Target, the methyl-viologen-reducing hydrogenase delta subunit from Bacillota (possibly one domain of it): MNNQNSFEPKLVVFCCENSGLLAAEQAGKMQLCYPDRVDLIKLPCAGKIDVIYFLKALEKGADGAILLACHQENCRFLKGNSRAGQRVVQVKKMLKEIGIEEERVGIYYIAGNMGHEFVEIVRGMYDKLREMGPNPGKVIK

Starting binder, a 113-residue nanobody: QVQLVESGGGLVQPGRSLRLSCAASGYDLSNFFMAWYRQAPGKQRELVASISPFDRTRYADSVKGRFTISRDNGKNTVYLQMNSLKPEDTAVYYCNVEGDSYWGQGTQVTVSS

Computed backbone of the complex, before any changes:
């Protein structure tokens, strides 16, 4: 693919072991394709996400970072899932305050058997990041 | 569980339109894959339309070009616009978070002259 600006976004995906990671494994079993500049990071549950994980991903050169979590009612760690959502809101606020697009981070909910949906999230986020351009946060002190 | 309430069904003549609504409390539906399903008497529940968190949509072949799934960010509501209704569209319509086992009461759509 010839791209005049040659920008290919880098996406970090934090995957809850009981949902997002299983969905990613399902996508692999189905041999579904998605962009290869995607780094999957396993978490035991969504409640283990920390604001710093998103910030470090962006600091190290990711153009976006998202969390794939289980449905709130099906989550083994119900309160952990609610906290994860609140932490993503906190990250978005911090990014906005320093002039980085808050849309570079997010949380999405899928079940472990949703391999097609995993790919749709990744492709959708990749396309959004391609439109936004490179992460300006690479130069933030 | 996500609690979803379907509304907007009714009795209409062929060729007419209806708009179904799916509302939730306590959840931001925009971060979920949402879908409409339908079930006619004696048949299995079937997928009608779905919408991703990035507003990508999919439709059953039988409704393509006639039905449109959408969402309203301000009302936390997912819609199914149903145009050019046919008698075979008669069913109970359900909205559902994809991958979840919860099913509400649904809303009856009857297309008959």
């Amino acid at each position: 693919m010839n791209n005049q600006n040659s920008f290919e976004p880098k996406l970090v995906v934090f995957c809850c072991e009981n949902s997002g990671l299983l969905a990613a494994e399902q996508a692999g079993k189905m041999q579904l394709c998605y962009p290869d500049r995607v780094d999957l990071i396993k978490l035991p549950c969504a409640g283990k996400i920390d604001v710093i994980y998103f910030l470090k991903a962006l600091e190290k050169g990711a153009d976006g970072a998202i969390l794939l979590a289980c449905h709130q009612e099906n989550c083994r760690f119900l309160k952990g899932n609610s906290r994860a959502g609140q932490r993503v809101v906190q990250v978005k606020k911090m990014l906005k305050e320093i002039g980085i697009e808050e849309e570079r981070v997010g949380i999405y909910y899928i079940a472990g058997n949703m391999g097609h949906e995993f790919v749709e999230i990744v492709r959708g986020m990749y396309d959004k990041l391609r439109e936004m351009g490179p992460n300006p946060g690479k130069v933030i002190k | 569980q996500v609690q979803l309430v379907e509304s907007g069904g009714g009795l209409v003549q062929p060729g007419r339109s209806l708009r179904l609504s799916c509302a939730a409390s306590g959840y931001d539906l925009s971060n979920f894959f949402m879908a409409w399903y339908r079930q006619a008497p004696g048949k299995q529940r079937e997928l009608v339309a779905s919408i991703s968190p990035f507003d990508r949509t999919r439709y059953a072949d039988s409704v393509k070009g006639r039905f449109t799934i959408s969402r309203d960010n301000g009302k936390n509501t997912v819609y199914l616009q149903m145009n050019s209704l046919k008698p075979e569209d008669t069913a109970v319509y359900y909205c559902n978070v994809e991958g979840d086992s919860y099913w509400g009461q649904g809303t009856q759509v009857t297309v008959s002259s």

The site spans a target helix (Glu117 to Lys128), a strand (Ile107 to Ile110) and loops bearing His71 and Met114. Residues are numbered sequentially along each chain, without an antibody scheme. All structures and binding effects here are computed, not measured. Each round modifies the incumbent, the best design so far.

Round 1. With the starting design as the baseline, Phe33→Arg in CDR1 is predicted to lower affinity. Phe33 rests against target Ile110, Met114, Glu117, Glu120 and Ile121. Arginine forms salt bridges with both glutamates but leaves the three hydrophobic residues, apparently a poor trade.

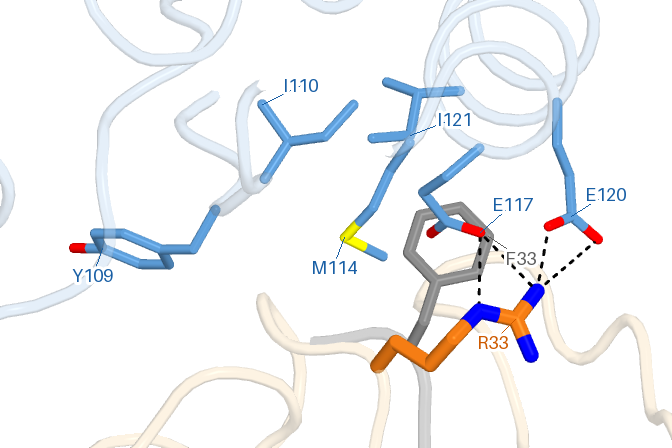
Phe33→Arg near target Ile110, Met114, Glu117, Glu120 and Ile121, with the old side chain gray, the new one orange and the target blue. These views use one predicted model apiece and draw its polar contacts as dashes; the discussion ignores those that don't recur across predictions.

Round 2. Arg58→Lys in CDR2 is computed to be binding-neutral. Lysine gives up arginine's packing against target Glu120 but keeps the salt bridge, suggesting that the charge is what counts. Arg58 stays.

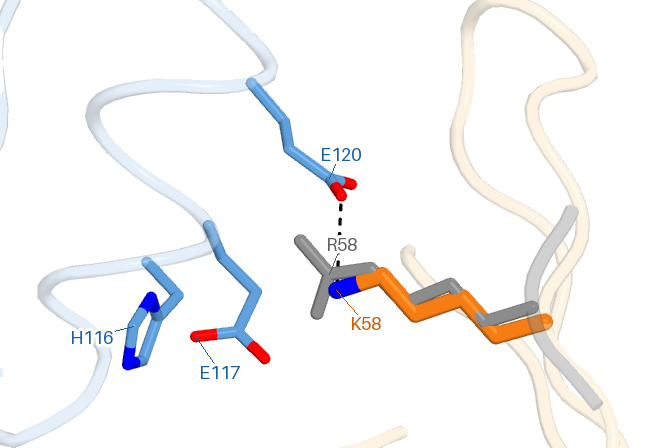
Arg58→Lys beside target His116, Glu117 and Glu120.

Round 3. There is reason to expect that Tyr27→Thr/Pro53→Trp makes binding much weaker. In the incumbent, Tyr27 of CDR1 touches target Gln72, and Pro53 of CDR2 touches target Tyr108. The variant cannot be placed reliably, so crowding by tryptophan is only a guess.

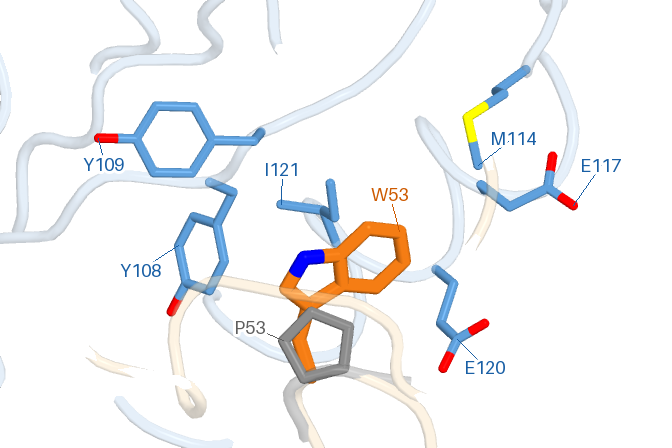
Pro53→Trp near target Tyr108, Tyr109 and Ile121.

Round 4. With Arg58→Gln/Glu98→Asp introduced, predicted affinity falls. Glutamine loses the salt bridge to target Glu120, although binder Ser52 gains a hydrogen bond there. In CDR3, Asp98 picks up target Met114 but still holds a negative charge near target Glu117. The lost bridge is a plausible cause.

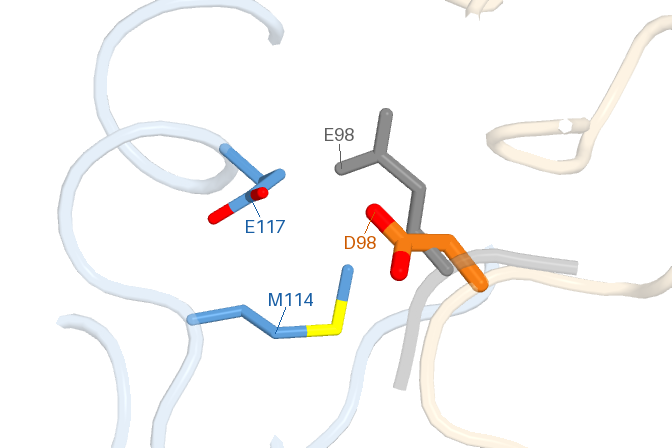
Glu98→Asp beside target Met114 and Glu117.

Round 5. By the model's reckoning, Phe33→Tyr/Gly99→Ile binds more weakly than the incumbent. Tyr33 hydrogen-bonds to target Glu120 but leaves Ile110. In CDR3, where glycine only grazed the surface, Ile99 fills in against target His71, Tyr109, Ile110, Ala111 and Met114. Binder Glu98 loses its backbone hydrogen bond to target His71, so the added bulk may displace the loop.

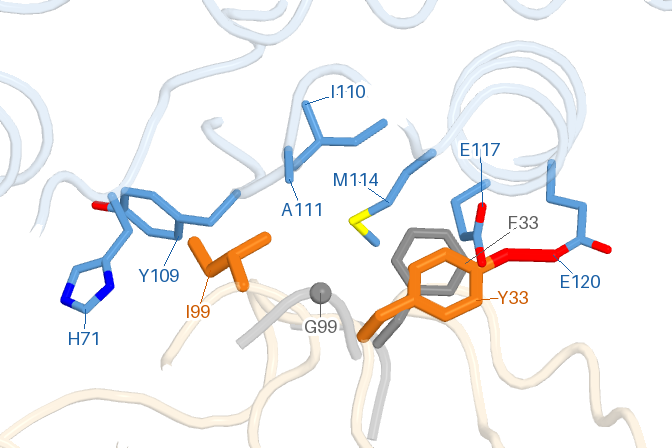
Phe33→Tyr/Gly99→Ile among target His71, Tyr109, Ile110, Met114 and Glu120.

Round 6. When Pro53→Leu/Arg56→Tyr enters the incumbent, modelled binding declines sharply. These CDR2 substitutions remove the proline lying on target Tyr108 and the arginine paired with target Asp127. No trustworthy pose emerges to separate their effects.

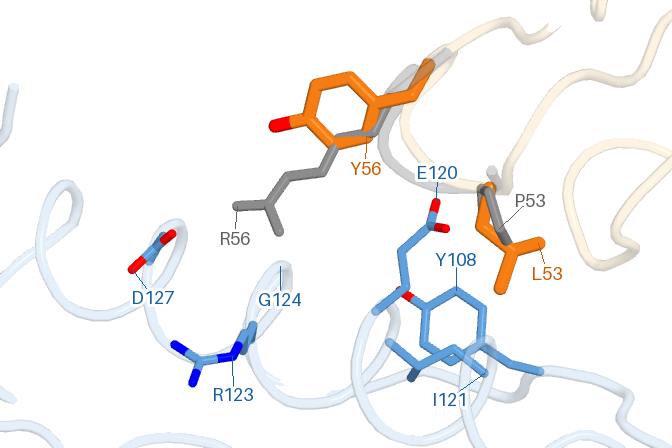
Pro53→Leu/Arg56→Tyr near target Tyr108, Arg123 and Asp127.

Round 7. Against the incumbent, Asp28→Pro/Asn31→Asp raises predicted affinity. Position 28 has no lasting target contact either way. Asp31 keeps asparagine's packing and backbone-to-backbone hydrogen bond with target Tyr109, and adds contact with Ile107. Proline may stiffen CDR1, but neither substitution is isolated. Both carry forward.

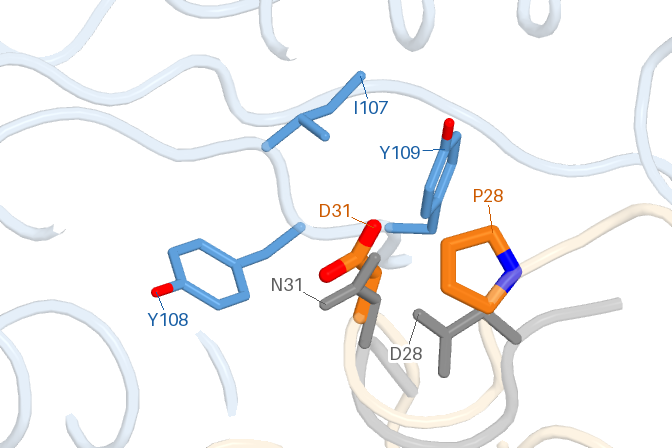
Asp28→Pro/Asn31→Asp along target Ile107, Tyr108 and Tyr109.

Round 8. Phe32→Tyr/Phe33→Tyr is a predicted loss for binding. Either ring at 32 lies against target Tyr109. Tyr33 retains its hydrophobic neighbours, adds target Met114, and hydrogen-bonds to Glu120 and the Glu117 backbone. These contacts do not explain the loss, though partly burying a hydroxyl could be costly.

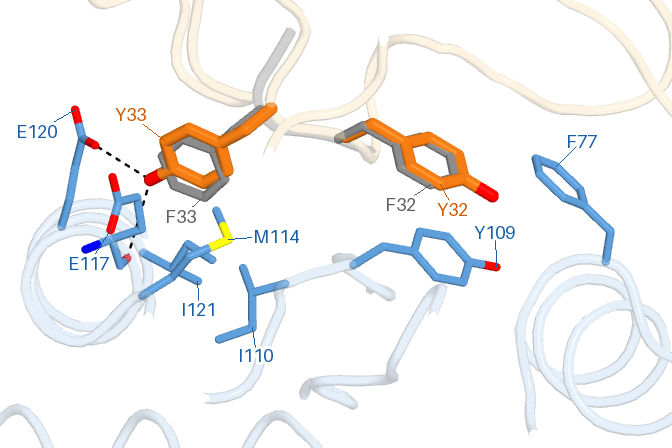
Phe32→Tyr/Phe33→Tyr against target Tyr109, Ile110, Glu117 and Glu120.

Round 9. Leu29→Asp/Phe54→Met can be expected to make binding far weaker, and it yields no dependable pose. Phe54 of CDR2 covers target Tyr108, Ile121, Gly124, Met125 and Lys128, a patch that flexible methionine may fill less well. Leu29 has no stable target contact, but a charge there could disturb the fold of CDR1.

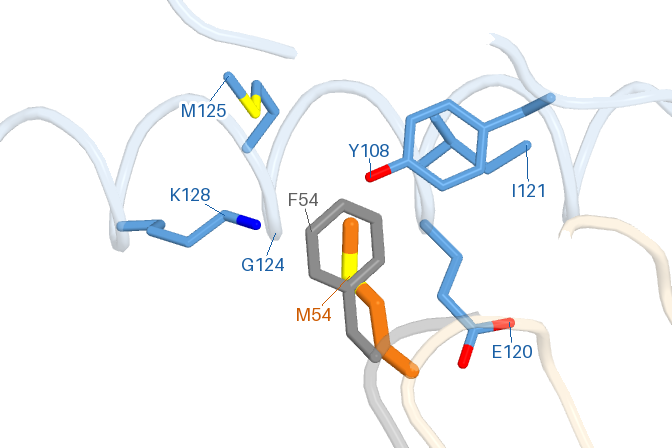
Phe54→Met near target Tyr108, Ile121, Gly124, Met125 and Lys128.

Round 10. With Glu98→Lys introduced, computed affinity rises. Glutamate placed a like charge near target Glu117, whereas lysine lies against that residue and forms a salt bridge. The backbone hydrogen bond to target His71 survives. Turning repulsion into attraction probably explains the gain, and Lys98 joins the incumbent.

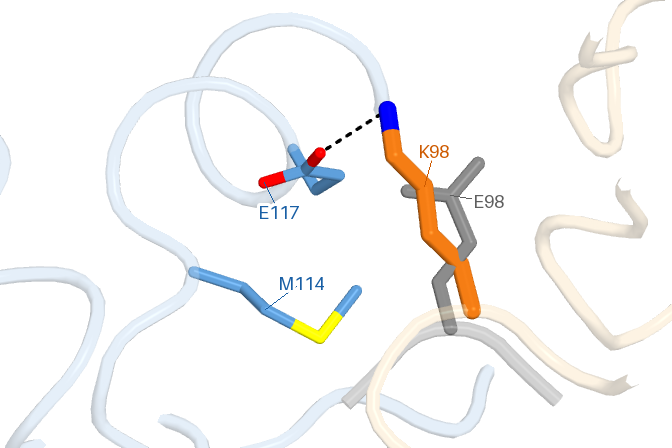
Glu98→Lys beside target Met114 and Glu117.

Round 11. The model rates Phe32→Tyr/Ser52→Gly a stronger binder than the incumbent. Tyr32 stays on target Tyr109, and Gly52 in CDR2, like serine, only brushes target Glu120. Binder Lys98 loses packing against target Glu117 but keeps its bridge. The contacts leave the gain unexplained, and both substitutions carry forward. Tyr32 is evidently acceptable here, which casts suspicion on Tyr33 in round 8.

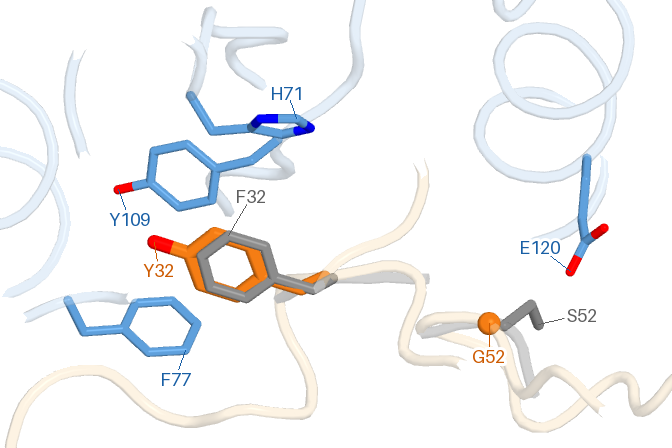
Phe32→Tyr/Ser52→Gly near target His71, Phe77, Tyr109 and Glu120.

Round 12. When Asp31→Glu/Tyr102→Asn is introduced, predicted binding holds steady. Glu31 preserves the backbone hydrogen bond to target Tyr109 and reaches Ile107. In CDR3, Asn102 just grazes target Glu73, where tyrosine had no regular partner. Neither is kept.

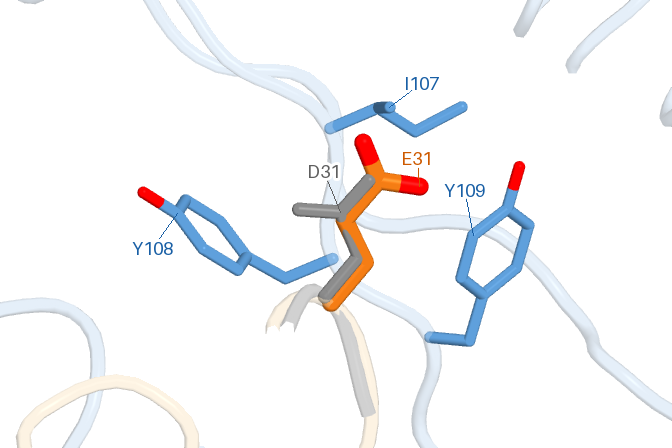
Asp31→Glu along target Ile107, Tyr108 and Tyr109.

Round 13. Asp31→Leu/Asp100→Ser keeps modelled affinity at the incumbent's baseline. Leucine also preserves the backbone bond to target Tyr109, suggesting that position 31 works largely through its main chain. In CDR3, Ser100 settles on target His71 and binder Ser101 hydrogen-bonds to target Glu73, while binder Val97 and Lys98 let go of His71. These shifts may cancel, and the incumbent stands.

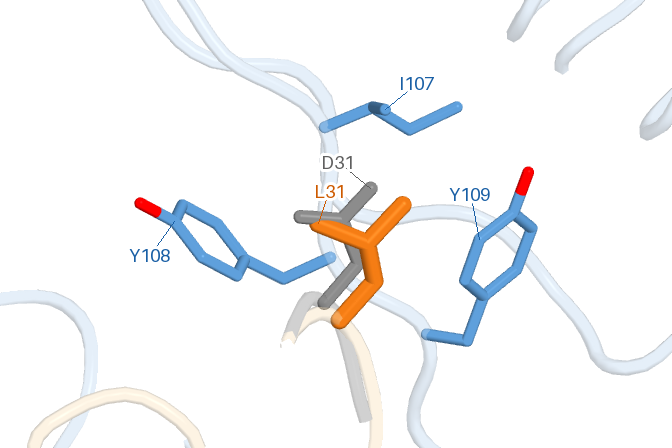
Asp31→Leu along target Ile107, Tyr108 and Tyr109.

Round 14. Leu29→Phe/Phe54→Tyr is computed to be a loss for binding. Position 29 still makes no sustained contact. Tyr54 keeps phenylalanine's partners and adds a hydrogen bond to target Tyr108, so the contacts show no clear cause. The hydroxyl may suit this greasy patch poorly, or Phe29 may strain CDR1.

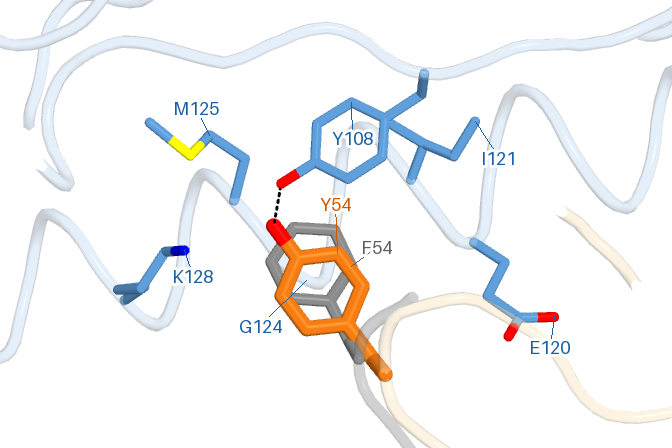
Phe54→Tyr against target Tyr108, Ile121, Gly124 and Met125.

Round 15. The expectation is that Tyr32→Phe/Phe33→Gly makes binding weaker. Phe32 adds target His71 to its contact with Tyr109, but glycine vacates the whole patch around Ile110, Met114 and Ile121. Binder Pro53 gains target Ile121 and binder Lys98 again lies against target Glu117, seemingly too little to replace the ring.

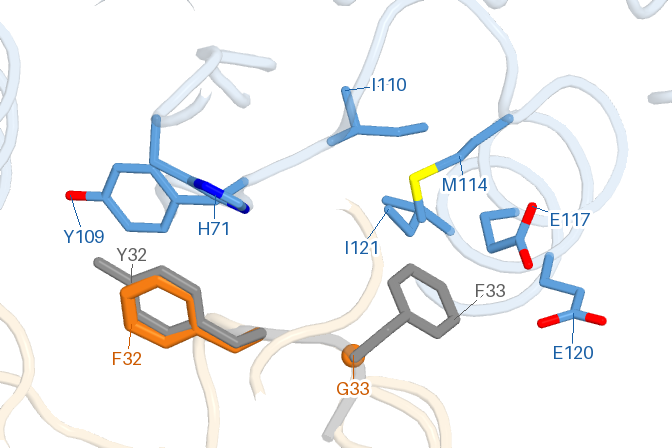
Tyr32→Phe/Phe33→Gly near target His71, Tyr109, Ile110, Met114 and Ile121.

Round 16. With Arg58→Tyr/Lys98→Asn introduced, predicted affinity falls steeply. Tyr58 offers target Glu120 a hydrogen bond in place of a salt bridge. Asn98 loses the bridge to target Glu117 and the backbone bond to His71, and hardly reaches Met114. Removing both positive charges from this acidic helix face is the likely cause.

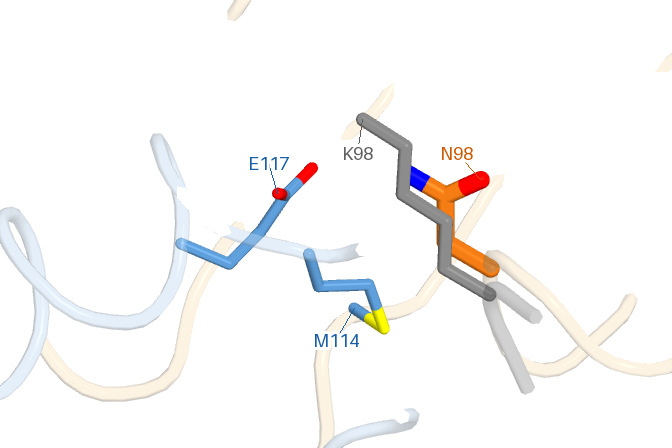
Lys98→Asn beside target Met114 and Glu117.

Round 17. By the model's reckoning, Tyr102→Asn binds about as well as the incumbent. The pose shifts, but neither side chain holds a target contact, consistent with a peripheral position. Tyr102 stays.

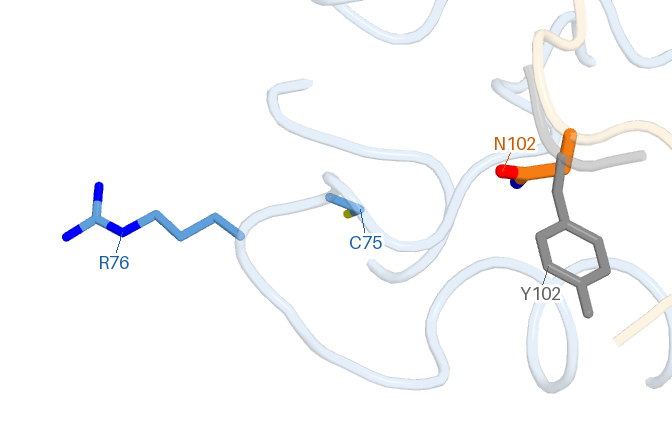
Tyr102→Asn with target Cys75 and Arg76.

Round 18. When Pro53→Ala/Asp100→Lys is introduced, computed binding declines sharply. Ala53 keeps target Tyr108 and adds Ile121, while binder Phe54 trades target Ile121 for Lys128. Lys100 lies against target His71 and Glu73, making more contact than aspartate did. The contacts hardly account for so large a drop, though losing proline may loosen CDR2.

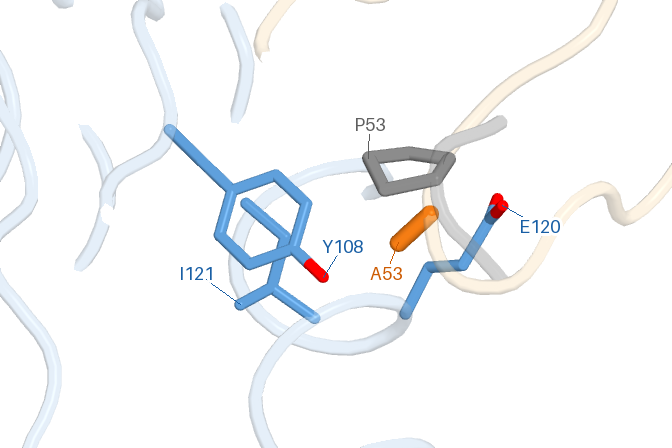
Pro53→Ala near target Tyr108, Glu120 and Ile121.

The best design overall comes from round 11 and carries Asp28→Pro/Asn31→Asp/Phe32→Tyr/Ser52→Gly/Glu98→Lys. It is predicted to bind far better than the start, with a confidently modelled interface.

Its sequence: QVQLVESGGGLVQPGRSLRLSCAASGYPLSDYFMAWYRQAPGKQRELVASIGPFDRTRYADSVKGRFTISRDNGKNTVYLQMNSLKPEDTAVYYCNVKGDSYWGQGTQVTVSS

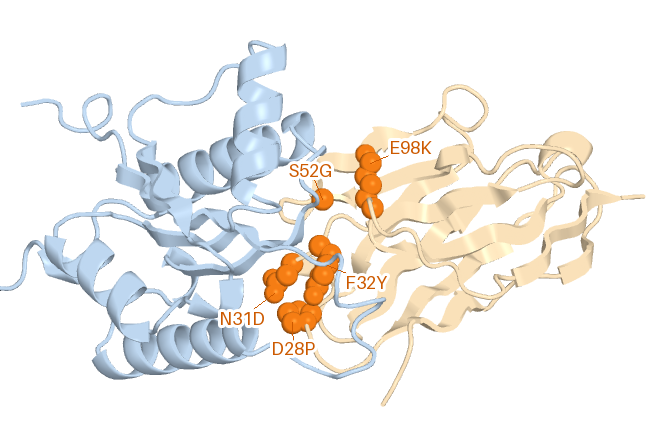
The whole final complex, with the target pale blue, the binder pale orange and the side chains that differ from the start as orange spheres.

For this target, the predictions favor two plain aromatic rings flanked by positive charges. Binder Phe33 covers target Ile110, Met114 and Ile121, and binder Phe54 covers target Tyr108, Ile121, Gly124 and Met125. Binder Lys98 pairs with target Glu117, and arginine or lysine at 58 pairs with target Glu120, which binder Arg56 also touches in the best design.

Along the target strand, the predictions favor keeping the backbone hydrogen bond from binder position 31 to Tyr109, with considerable freedom of side chain, alongside an aromatic ring at 32 and proline at 53. At the edge, binder Tyr27 meets target Asn81 and Ser82, and binder Val97 and the Lys98 backbone hold target His71.

The predictions disfavor an acid at 98, stripping the positive charges from 58 and 98, and trading Phe33 for arginine. Every other variant that replaces Phe33, Pro53 or Phe54 also fares worse, although each carries a second substitution that may share the blame. Extra hydrogen bonds from tyrosine at 33 or 54 never come with a predicted gain.